# Reading the interface of a minibinder for a YybH family protein

The target is a YybH family protein from an unclassified Micromonospora, possibly one domain of it: MKKVAAAISMLALGGMLVGPLRSEPVAAHGKPAGHGGDRVCAKRFTDTVRQRDAAWDARDLDKLMTYYRPDAVEIDPSGAYHEDREAITEHLGMLFQLEFESVFTEQKRIVDGCDTALLVLDSRFTAPAIGLDQHFVTAQTFTYEQGRWRLLLAANTMLPA

The starting binder has 80 residues: SSEAGREAVRRRRELNRQMEELLDEADESAPEDAPEYAEEYRELVAEYNALRSRGPPSGDEVRAFAKNAFRAIKLINKIQ

Predicted structure:
């Protein structure tokens, strides 16, 4: 049986995920084509993004960081590198002390089974106290482990306007 | 005018450098001096912002400004 190149997928089982493929009797553990599992994981991703965004809007740092992996990485809009969840928490903790407004518009979403997901967001960020009123794009990568979607990478690119 | 635009670009780059130098000095200063550093930083930003529309910034200029702005968070938080 051929495995179509397994996306290196971290299939989490705690979230009531469906089993793999139905290829018979040449069955393999390729990327599953099932509707039920993929649809559940995609719905969970949407719920996760909504809940993470609510925590951001509430400036609830403790809740927000529960949506990050311990080994998550952020490249912030200035290009500074934050190497794990602890570093990201410290950075966002400082940011959350400011008055700011952020407006996100989803540009692209990819959910690959119960394995990985990608968001691309257009963002406008305004923080008068530091003189920032800037447009940037944020690409965010998530992985699914143990029934949960958590952020692995947030990479930001500053736009001129 | 293209000369006015080039002058504005040169001035914005200079302001970015002055912001960086100010933040370097503020990082080594006593916390009691933070209000003076924050005031001077805001004056540099105000001049920078007045020049934003006078010529297109390069990617490097935008990144330098953003880097300074994110560095300034710590300074601004000290006076809030």
């Amino acid at each position: 049986m051929k495995k179509v190149a397994a996306a290196i997928s971290m299939l989490a089982l705690g979230g009531m995920l469906v089993g793999p493929l139905r290829s018979e009797p040449v069955a393999a553990h390729g990327k599953p084509a099932g509707h039920g599992g993929d649809r559940v994981c995609a719905k969970r991703f949407t719920d996760t993004v909504r809940q993470r965004d609510a925590a951001w809007d509430a400036r609830d740092l403790d809740k927000l960081m529960t949506y990050y992996r311990p080994d998550a990485v952020e490249i912030d809009p200035s290009g500074a590198y934050h190497e794990d969840r602890e570093a990201i928490t410290e950075h966002l903790g400082m940011l959350f002390q400011l008055e700011f407004e952020s407006v996100f518009t989803e540009q692209k979403r990819i959910v690959d089974g119960c394995d990985t997901a990608l968001l691309v967001l257009d963002s406008r960020f305004t923080a008068p106290a530091i003189g920032l009123d800037q447009h940037f794009v944020t690409a965010q990568t998530f992985t699914y482990e143990q029934g949960r979607w958590r952020l692995l990478l947030a990479a930001n690119t500053m736009l001129p306007a | 005018s293209s000369e006015a635009g080039r002058e504005a670009v040169r001035r914005r780059r200079e302001l970015n450098r002055q912001m960086e130098e100010l933040l370097d000095e503020a990082d080594e200063s006593a916390p009691e001096d933070a209000p003076e550093y924050a005031e001077e930083y805001r004056e540099l930003v105000a001049e920078y912002n007045a020049l934003r529309s006078r010529g297109p910034p390069s990617g490097d200029e935008v990144r330098a400004f953003a880097k300074n702005a994110f560095r300034a968070i710590k300074l601004i938080n000290k006076i809030q």

The site combines the target's nonpolar M94, L95, L98, I130, L132 and M158 with a loop at P77 and S78, polar H91, Q97 and Q134, and a strand running through G131 and D133. The binder lays helix 3 across it, using V62, F65, A66, A69, F70, I73, I76 and N77.

Every structure and binding effect here is a computed estimate, plausible but unmeasured. Each round mutates the reference, the best design so far, and its mutations are discarded unless the variant improves on it.

## 1. F70Y and A72Y

Q: What do tyrosines at binder positions 70 and 72 do?

A: F70Y with A72Y gives a poorer predicted binder. F70 rests against the target's P77, S78, H91 and L132, while A72 only grazes target I130. The variant cannot be placed reliably, so its contacts cannot tell us which tyrosine is responsible.

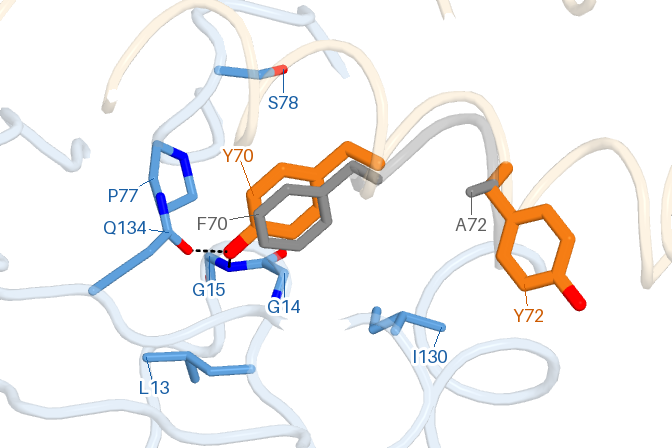
F70Y and A72Y with target P77, S78, I130 and Q134, showing old side chains in gray, new ones in orange and target residues in blue. Only one of the repeated predictions is pictured each time, with dashes for its possible hydrogen bonds; the description keeps to bonds found in a majority of the models.

## 2. I73D and N77T

Q: How does helix 3 respond to I73D and N77T?

A: The variant is a far poorer predicted binder. I73 sits among the target's M94, L95, L98 and I130, and N77 hydrogen-bonds to the M94 backbone. No dependable pose remains, plausibly because burying a charged aspartate among nonpolar groups is costly, though N77T may contribute.

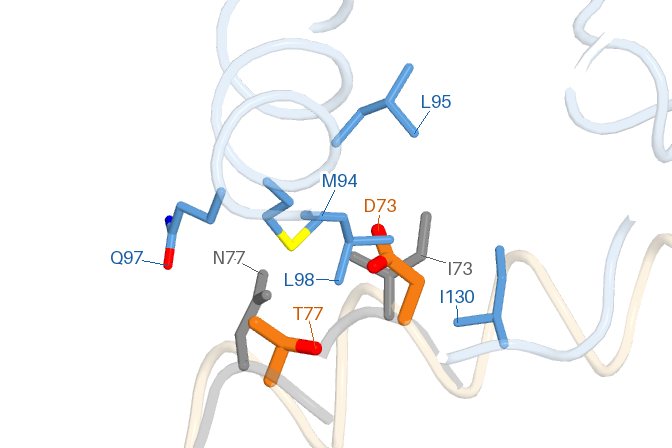
I73D and N77T laid onto the reference pose, with target M94, L95, Q97, L98 and I130.

## 3. F70M and N77L

Q: What if F70M and N77L are made together?

A: They yield a poorer predicted binder, with an uncertain position on the target. Flexible methionine replaces the flat ring beside target P77 and H91, and leucine cannot make asparagine's side-chain hydrogen bond to target M94. Their effects cannot be separated here.

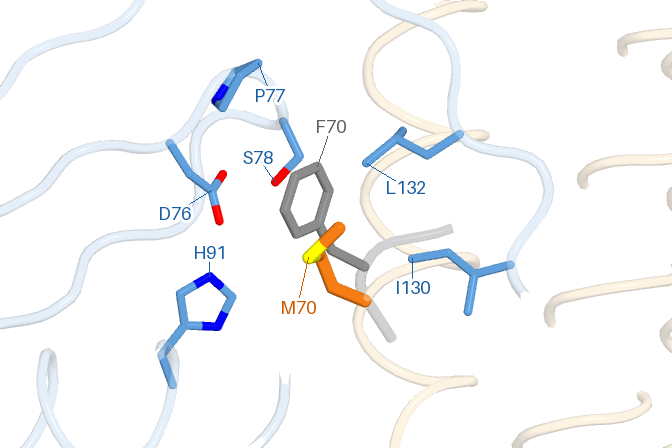
F70M with target P77, S78, H91 and L132.

## 4. V45T, A69L and F70S

Q: What comes of V45T in helix 2, with A69L and F70S in helix 3?

A: A far poorer predicted binder results, without a trustworthy pose. V45 only brushes target I130 and G131, whereas A69 lies against I130 and L132. Leucine may crowd that spot, while serine at 70 gives up the ring's broad surface.

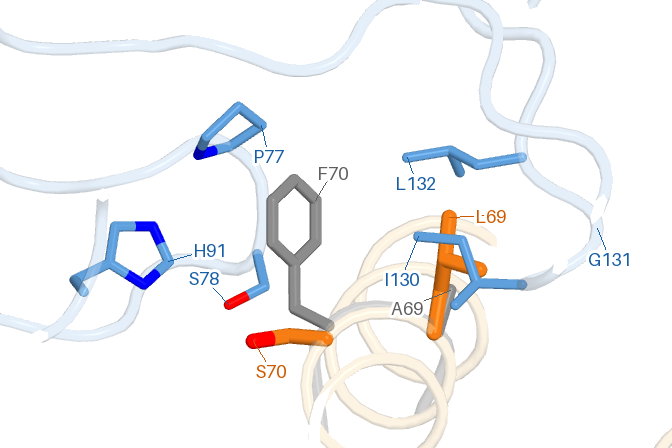
F70S and A69L overlaid on the reference pose, with target P77, H91, I130 and L132.

## 5. M19I and V62L

Q: How do the nonpolar swaps M19I and V62L fare?

A: This is a better predicted binder, and it becomes the reference. V62 touches target M158, and the longer leucine also reaches Q134. In helix 2, Y41 now packs against target I130 and hydrogen-bonds to its backbone, while N49 bonds to the G131 backbone. Position 19, in helix 1, has no steady target contact, but an indirect contribution remains possible.

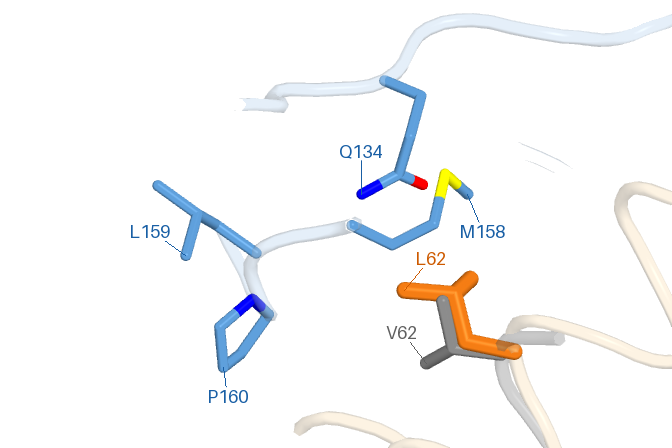
V62L with target Q134, M158, L159 and P160.

## 6. L62V and N77P

Q: What happens when L62V restores valine alongside N77P?

A: The pair makes a far poorer predicted binder. Position 62 loses target Q134, and position 77 loses both Q97 and the hydrogen bond to M94. Binder F70, I73 and I76 also lose touch with target P77, L95 and L98, respectively. Proline lacks a backbone NH and may distort the helix here.

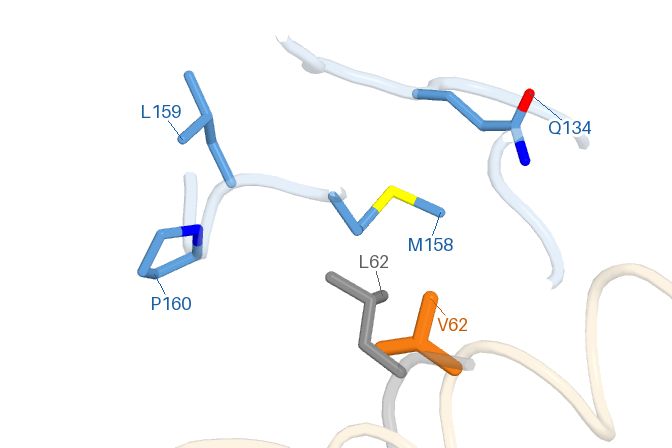
L62V with target Q134 and M158.

## 7. K67R and I73F

Q: Where do K67R and I73F take the design?

A: It becomes a far poorer predicted binder, with no reliable placement. K67 merely skims target S78, and arginine keeps its charge. I73 is surrounded by target M94, L95, L98 and I130, so a rigid ring that fits badly is the likelier cause.

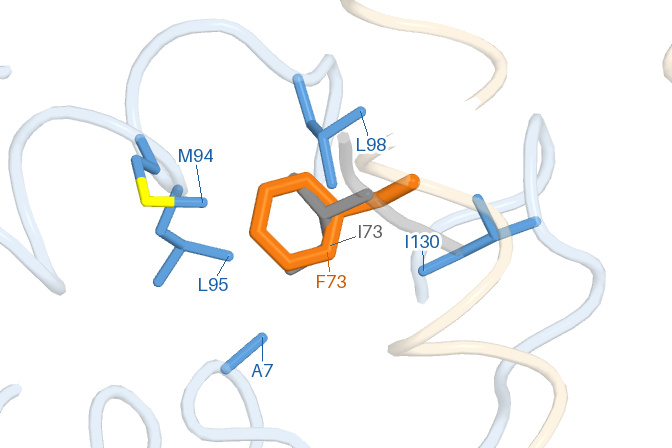
I73F with target M94, L95, L98 and I130.

## 8. A4E, A69L and F70M

Q: What is the effect of A4E, A69L and F70M?

A: Together they give a far poorer predicted binder whose pose is unresolved. A4, in helix 1, makes no lasting target contact. Suspicion therefore falls on positions 69 and 70, which both meet target L132 in the reference and both change shape.

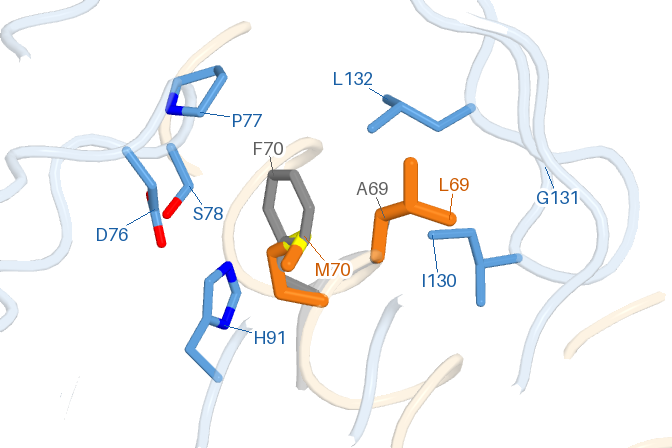
F70M and A69L laid onto the reference pose, with target P77, H91, I130 and L132.

## 9. R63A, I73Q and I76A

Q: How does the binder take R63A, I73Q and I76A?

A: It is a far poorer predicted binder and finds no convincing pose. R63 is only marginally in contact. Glutamine brings a polar amide to the greasy patch around binder position 73, and alanine shortens a side chain that meets target L98 and A129. Both changes could erode nonpolar packing.

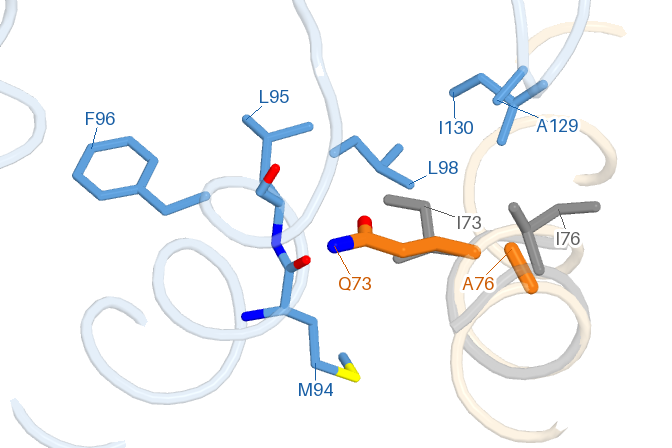
I73Q and I76A overlaid on the reference pose, with target M94, L95, L98, A129 and I130.

## 10. F70Y and N77L

Q: What do F70Y and N77L do as a pair?

A: They produce a far better predicted binder, and both enter the reference. Y70 keeps the old ring's contacts, adds target D76 and L95, and hydrogen-bonds to Q134, a suitable partner for a hydroxyl. L77 gives up the bond to target M94 and lies against Q97 and L98, while binder I76 shifts from L98 to I130.

These mutations appear in poorer variants in rounds 1 and 3, with other partners and an earlier reference. A combination's result is no verdict on each member.

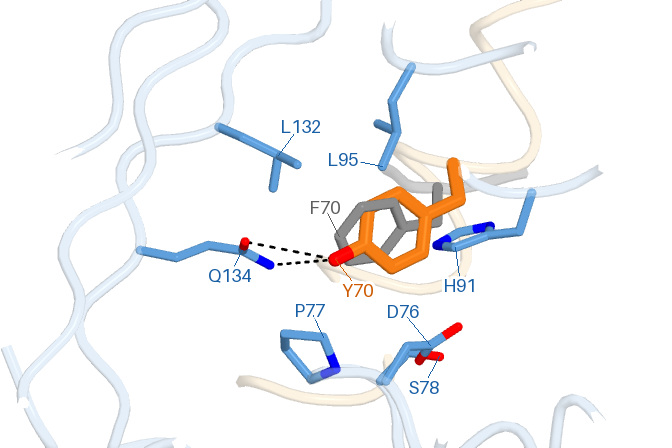
F70Y with target D76, P77, S78, H91, L95, L132 and Q134.

## 11. L62F, I73V and I76V

Q: What follows when L62F adds bulk while I73V and I76V trim it?

A: The outcome is a poorer predicted binder. F62 touches target Q134 as well as M158, and V76 adds A129, but V73 no longer reaches L95. Binder R52 loses its hydrogen bond to the target's D133 backbone, F65 loses G131, and Y70 loses D76. The losses seem to outweigh the gains.

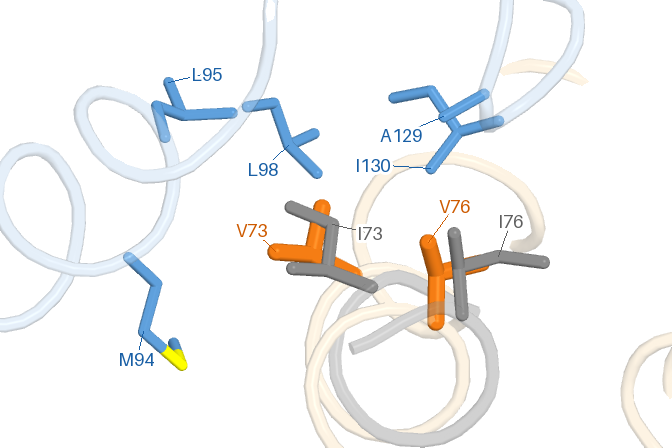
I73V and I76V with target M94, L95, L98, A129 and I130.

## 12. L77N and Q80L

Q: Suppose L77N brings back asparagine and Q80L changes the binder's last residue. What then?

A: That makes a poorer predicted binder. N77 regains the hydrogen bond to target M94 but loses L98, while position 80 stays in only glancing contact. This suggests that leucine's packing is worth more than the bond, although Q80L could share the blame.

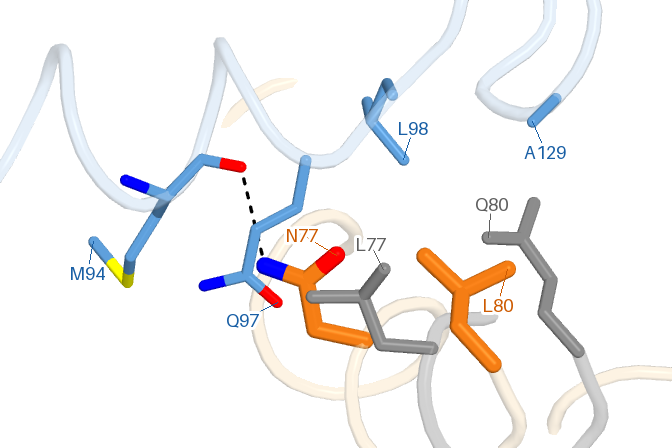
L77N and Q80L with target M94, Q97, L98 and A129.

## 13. N49Y, R63T and I76M

Q: How do N49Y, R63T and I76M compare with the reference?

A: The trio is a poorer predicted binder. Y49 still bonds to the target's G131 backbone and M76 still meets I130, but T63 hardly reaches S78. Binder K67 and A72 gain contacts, yet V45, R52 and F65 lose target G131, D133 and L132, respectively. The fit along that strand may have loosened.

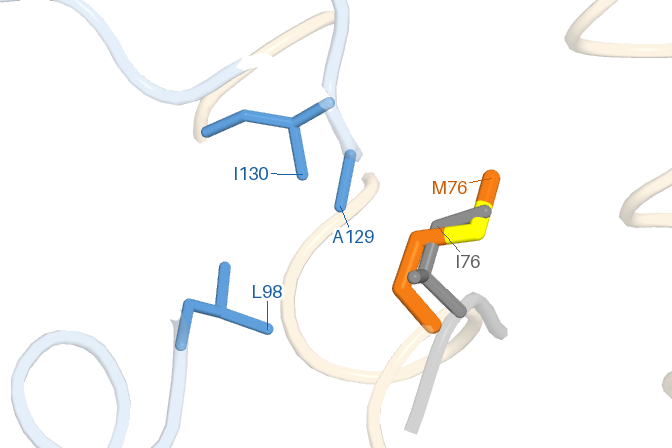
I76M with target L98, A129 and I130.

## 14. V45M and Y70V

Q: What do V45M and Y70V bring?

A: They leave a far poorer predicted binder that cannot be positioned with confidence. Valine has neither tyrosine's reach nor a hydroxyl for target Q134. Methionine may also be too long where V45 rests on target G131.

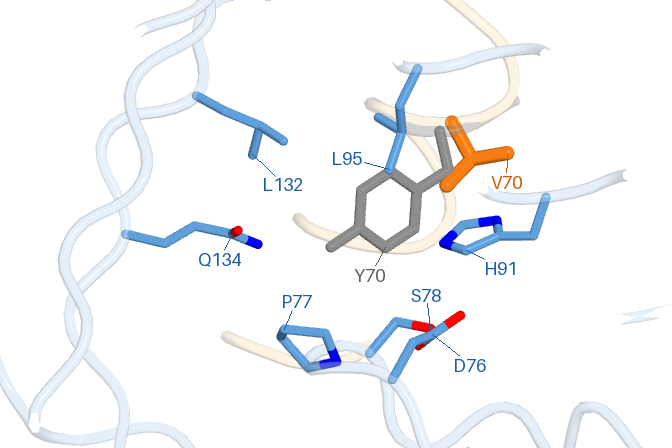
Y70V laid onto the reference pose, with target P77, H91, L95, L132 and Q134.

## 15. K67R, A69I and Q80R

Q: How do K67R, A69I and Q80R play out?

A: The result is a far poorer predicted binder. R67 gains target S78 and binder R52 forms a salt bridge with D133, while R80 only skims Q97. I69 keeps target I130 and L132, but neighboring F65 loses G131 and L132, and R63 loses S78. Extra bulk at 69 may prop the helix away from the target.

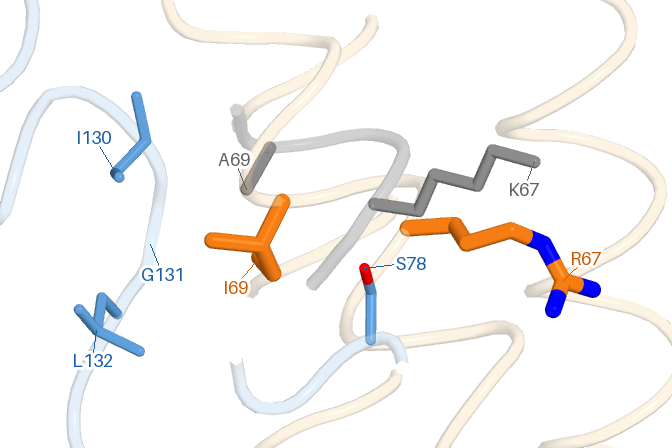
A69I and K67R with target S78, I130, G131 and L132.

## 16. D27T, R52K and L62T

Q: What about one mutation in each helix, D27T, R52K and L62T?

A: This variant is a poorer predicted binder. Position 27 has no steady target contact, and T62 retains target M158. Lysine preserves the charge at 52 but loses the bond to the D133 backbone, and binder V45 and N49 both release G131. Arginine's reach and hydrogen-bonding geometry may help seat helix 2.

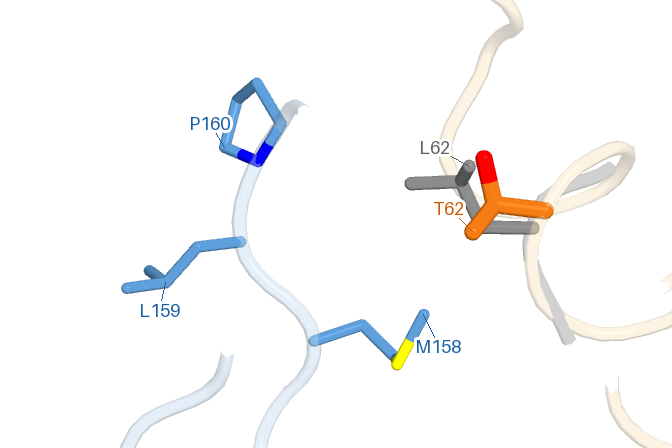
L62T with target M158, L159 and P160.

## 17. F65Y and A69M

Q: What do F65Y and A69M do, a helical turn apart?

A: A far poorer predicted binder emerges, with no settled pose. F65 covers target G131 and L132, next to A69. The added hydroxyl may lack a partner, and methionine may crowd position 69, as suspected for leucine and isoleucine.

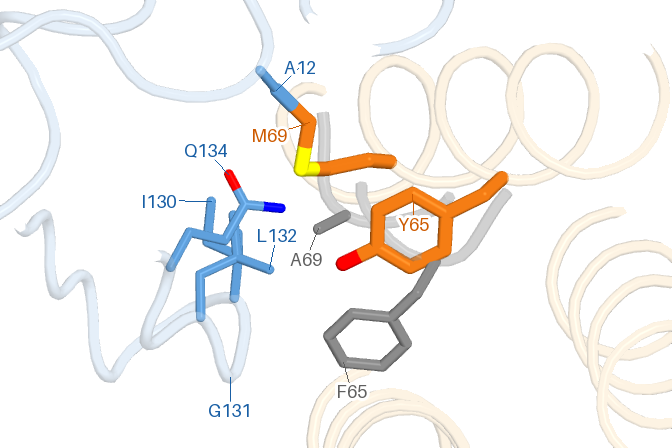
A69M and F65Y with target I130, G131, L132 and Q134.

## 18. K74P, I79A and Q80R

Q: What do K74P, I79A and Q80R do near the binder's C-terminus?

A: They make a better predicted binder, and all three are kept. R80 hydrogen-bonds to the backbone of target Q97, which glutamine only brushed. P74 touches target M94 as lysine did, position 79 still has no steady contact, and I76 loses target I130.

The new bond may help, but R80 does not form it in round 15, so it may depend on its neighbors. The contacts do not explain why the helix tolerates this proline.

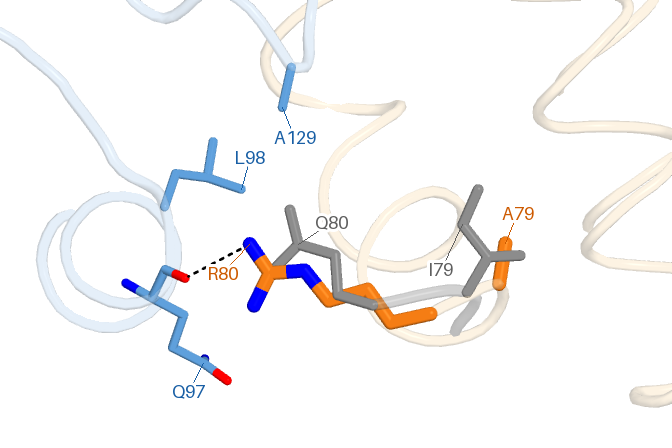
Q80R and I79A with target Q97, L98 and A129.

## What this target wants

The best design comes from round 18 and carries M19I, V62L, F70Y, K74P, N77L, I79A and Q80R: SSEAGREAVRRRRELNRQIEELLDEADESAPEDAPEYAEEYRELVAEYNALRSRGPPSGDELRAFAKNAYRAIPLILKAR

It is a far better predicted binder than the starting design, with a confidently modelled interface.

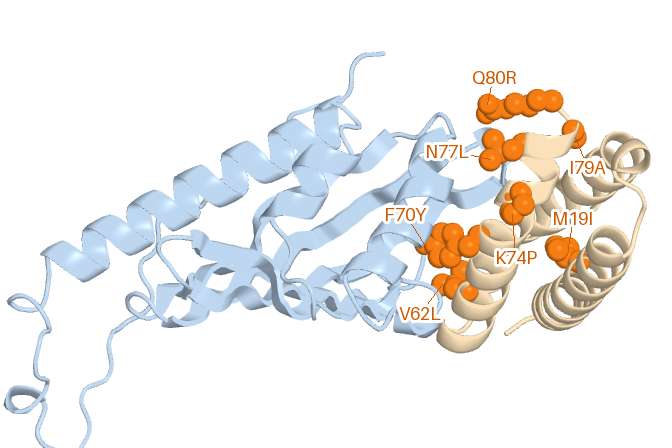
The final complex, with the target in pale blue, the binder in pale orange and side chains that differ from the start as orange spheres.

Because every round combines mutations, preferences at single positions are inferences. The predictions favor a closely fitted, largely nonpolar face on helix 3. At its center, tyrosine at 70 offers a ring for packing and a hydroxyl for target Q134, and isoleucine at 73 fits among M94, L95, L98 and I130. Small alanine at 69 and phenylalanine at 65 suit the target's I130 to L132 stretch. On the flanks, leucine is favored at 62, against target M158, and at 77, against Q97.

Around this face, the predictions favor hydrogen bonds to the target's backbone, from binder Y41 to I130, N49 to G131, R52 to D133 and R80 to Q97. They disfavor variants that enlarge position 69, remove the ring at 70, put proline at 77, or make 73 polar, charged, aromatic or shorter.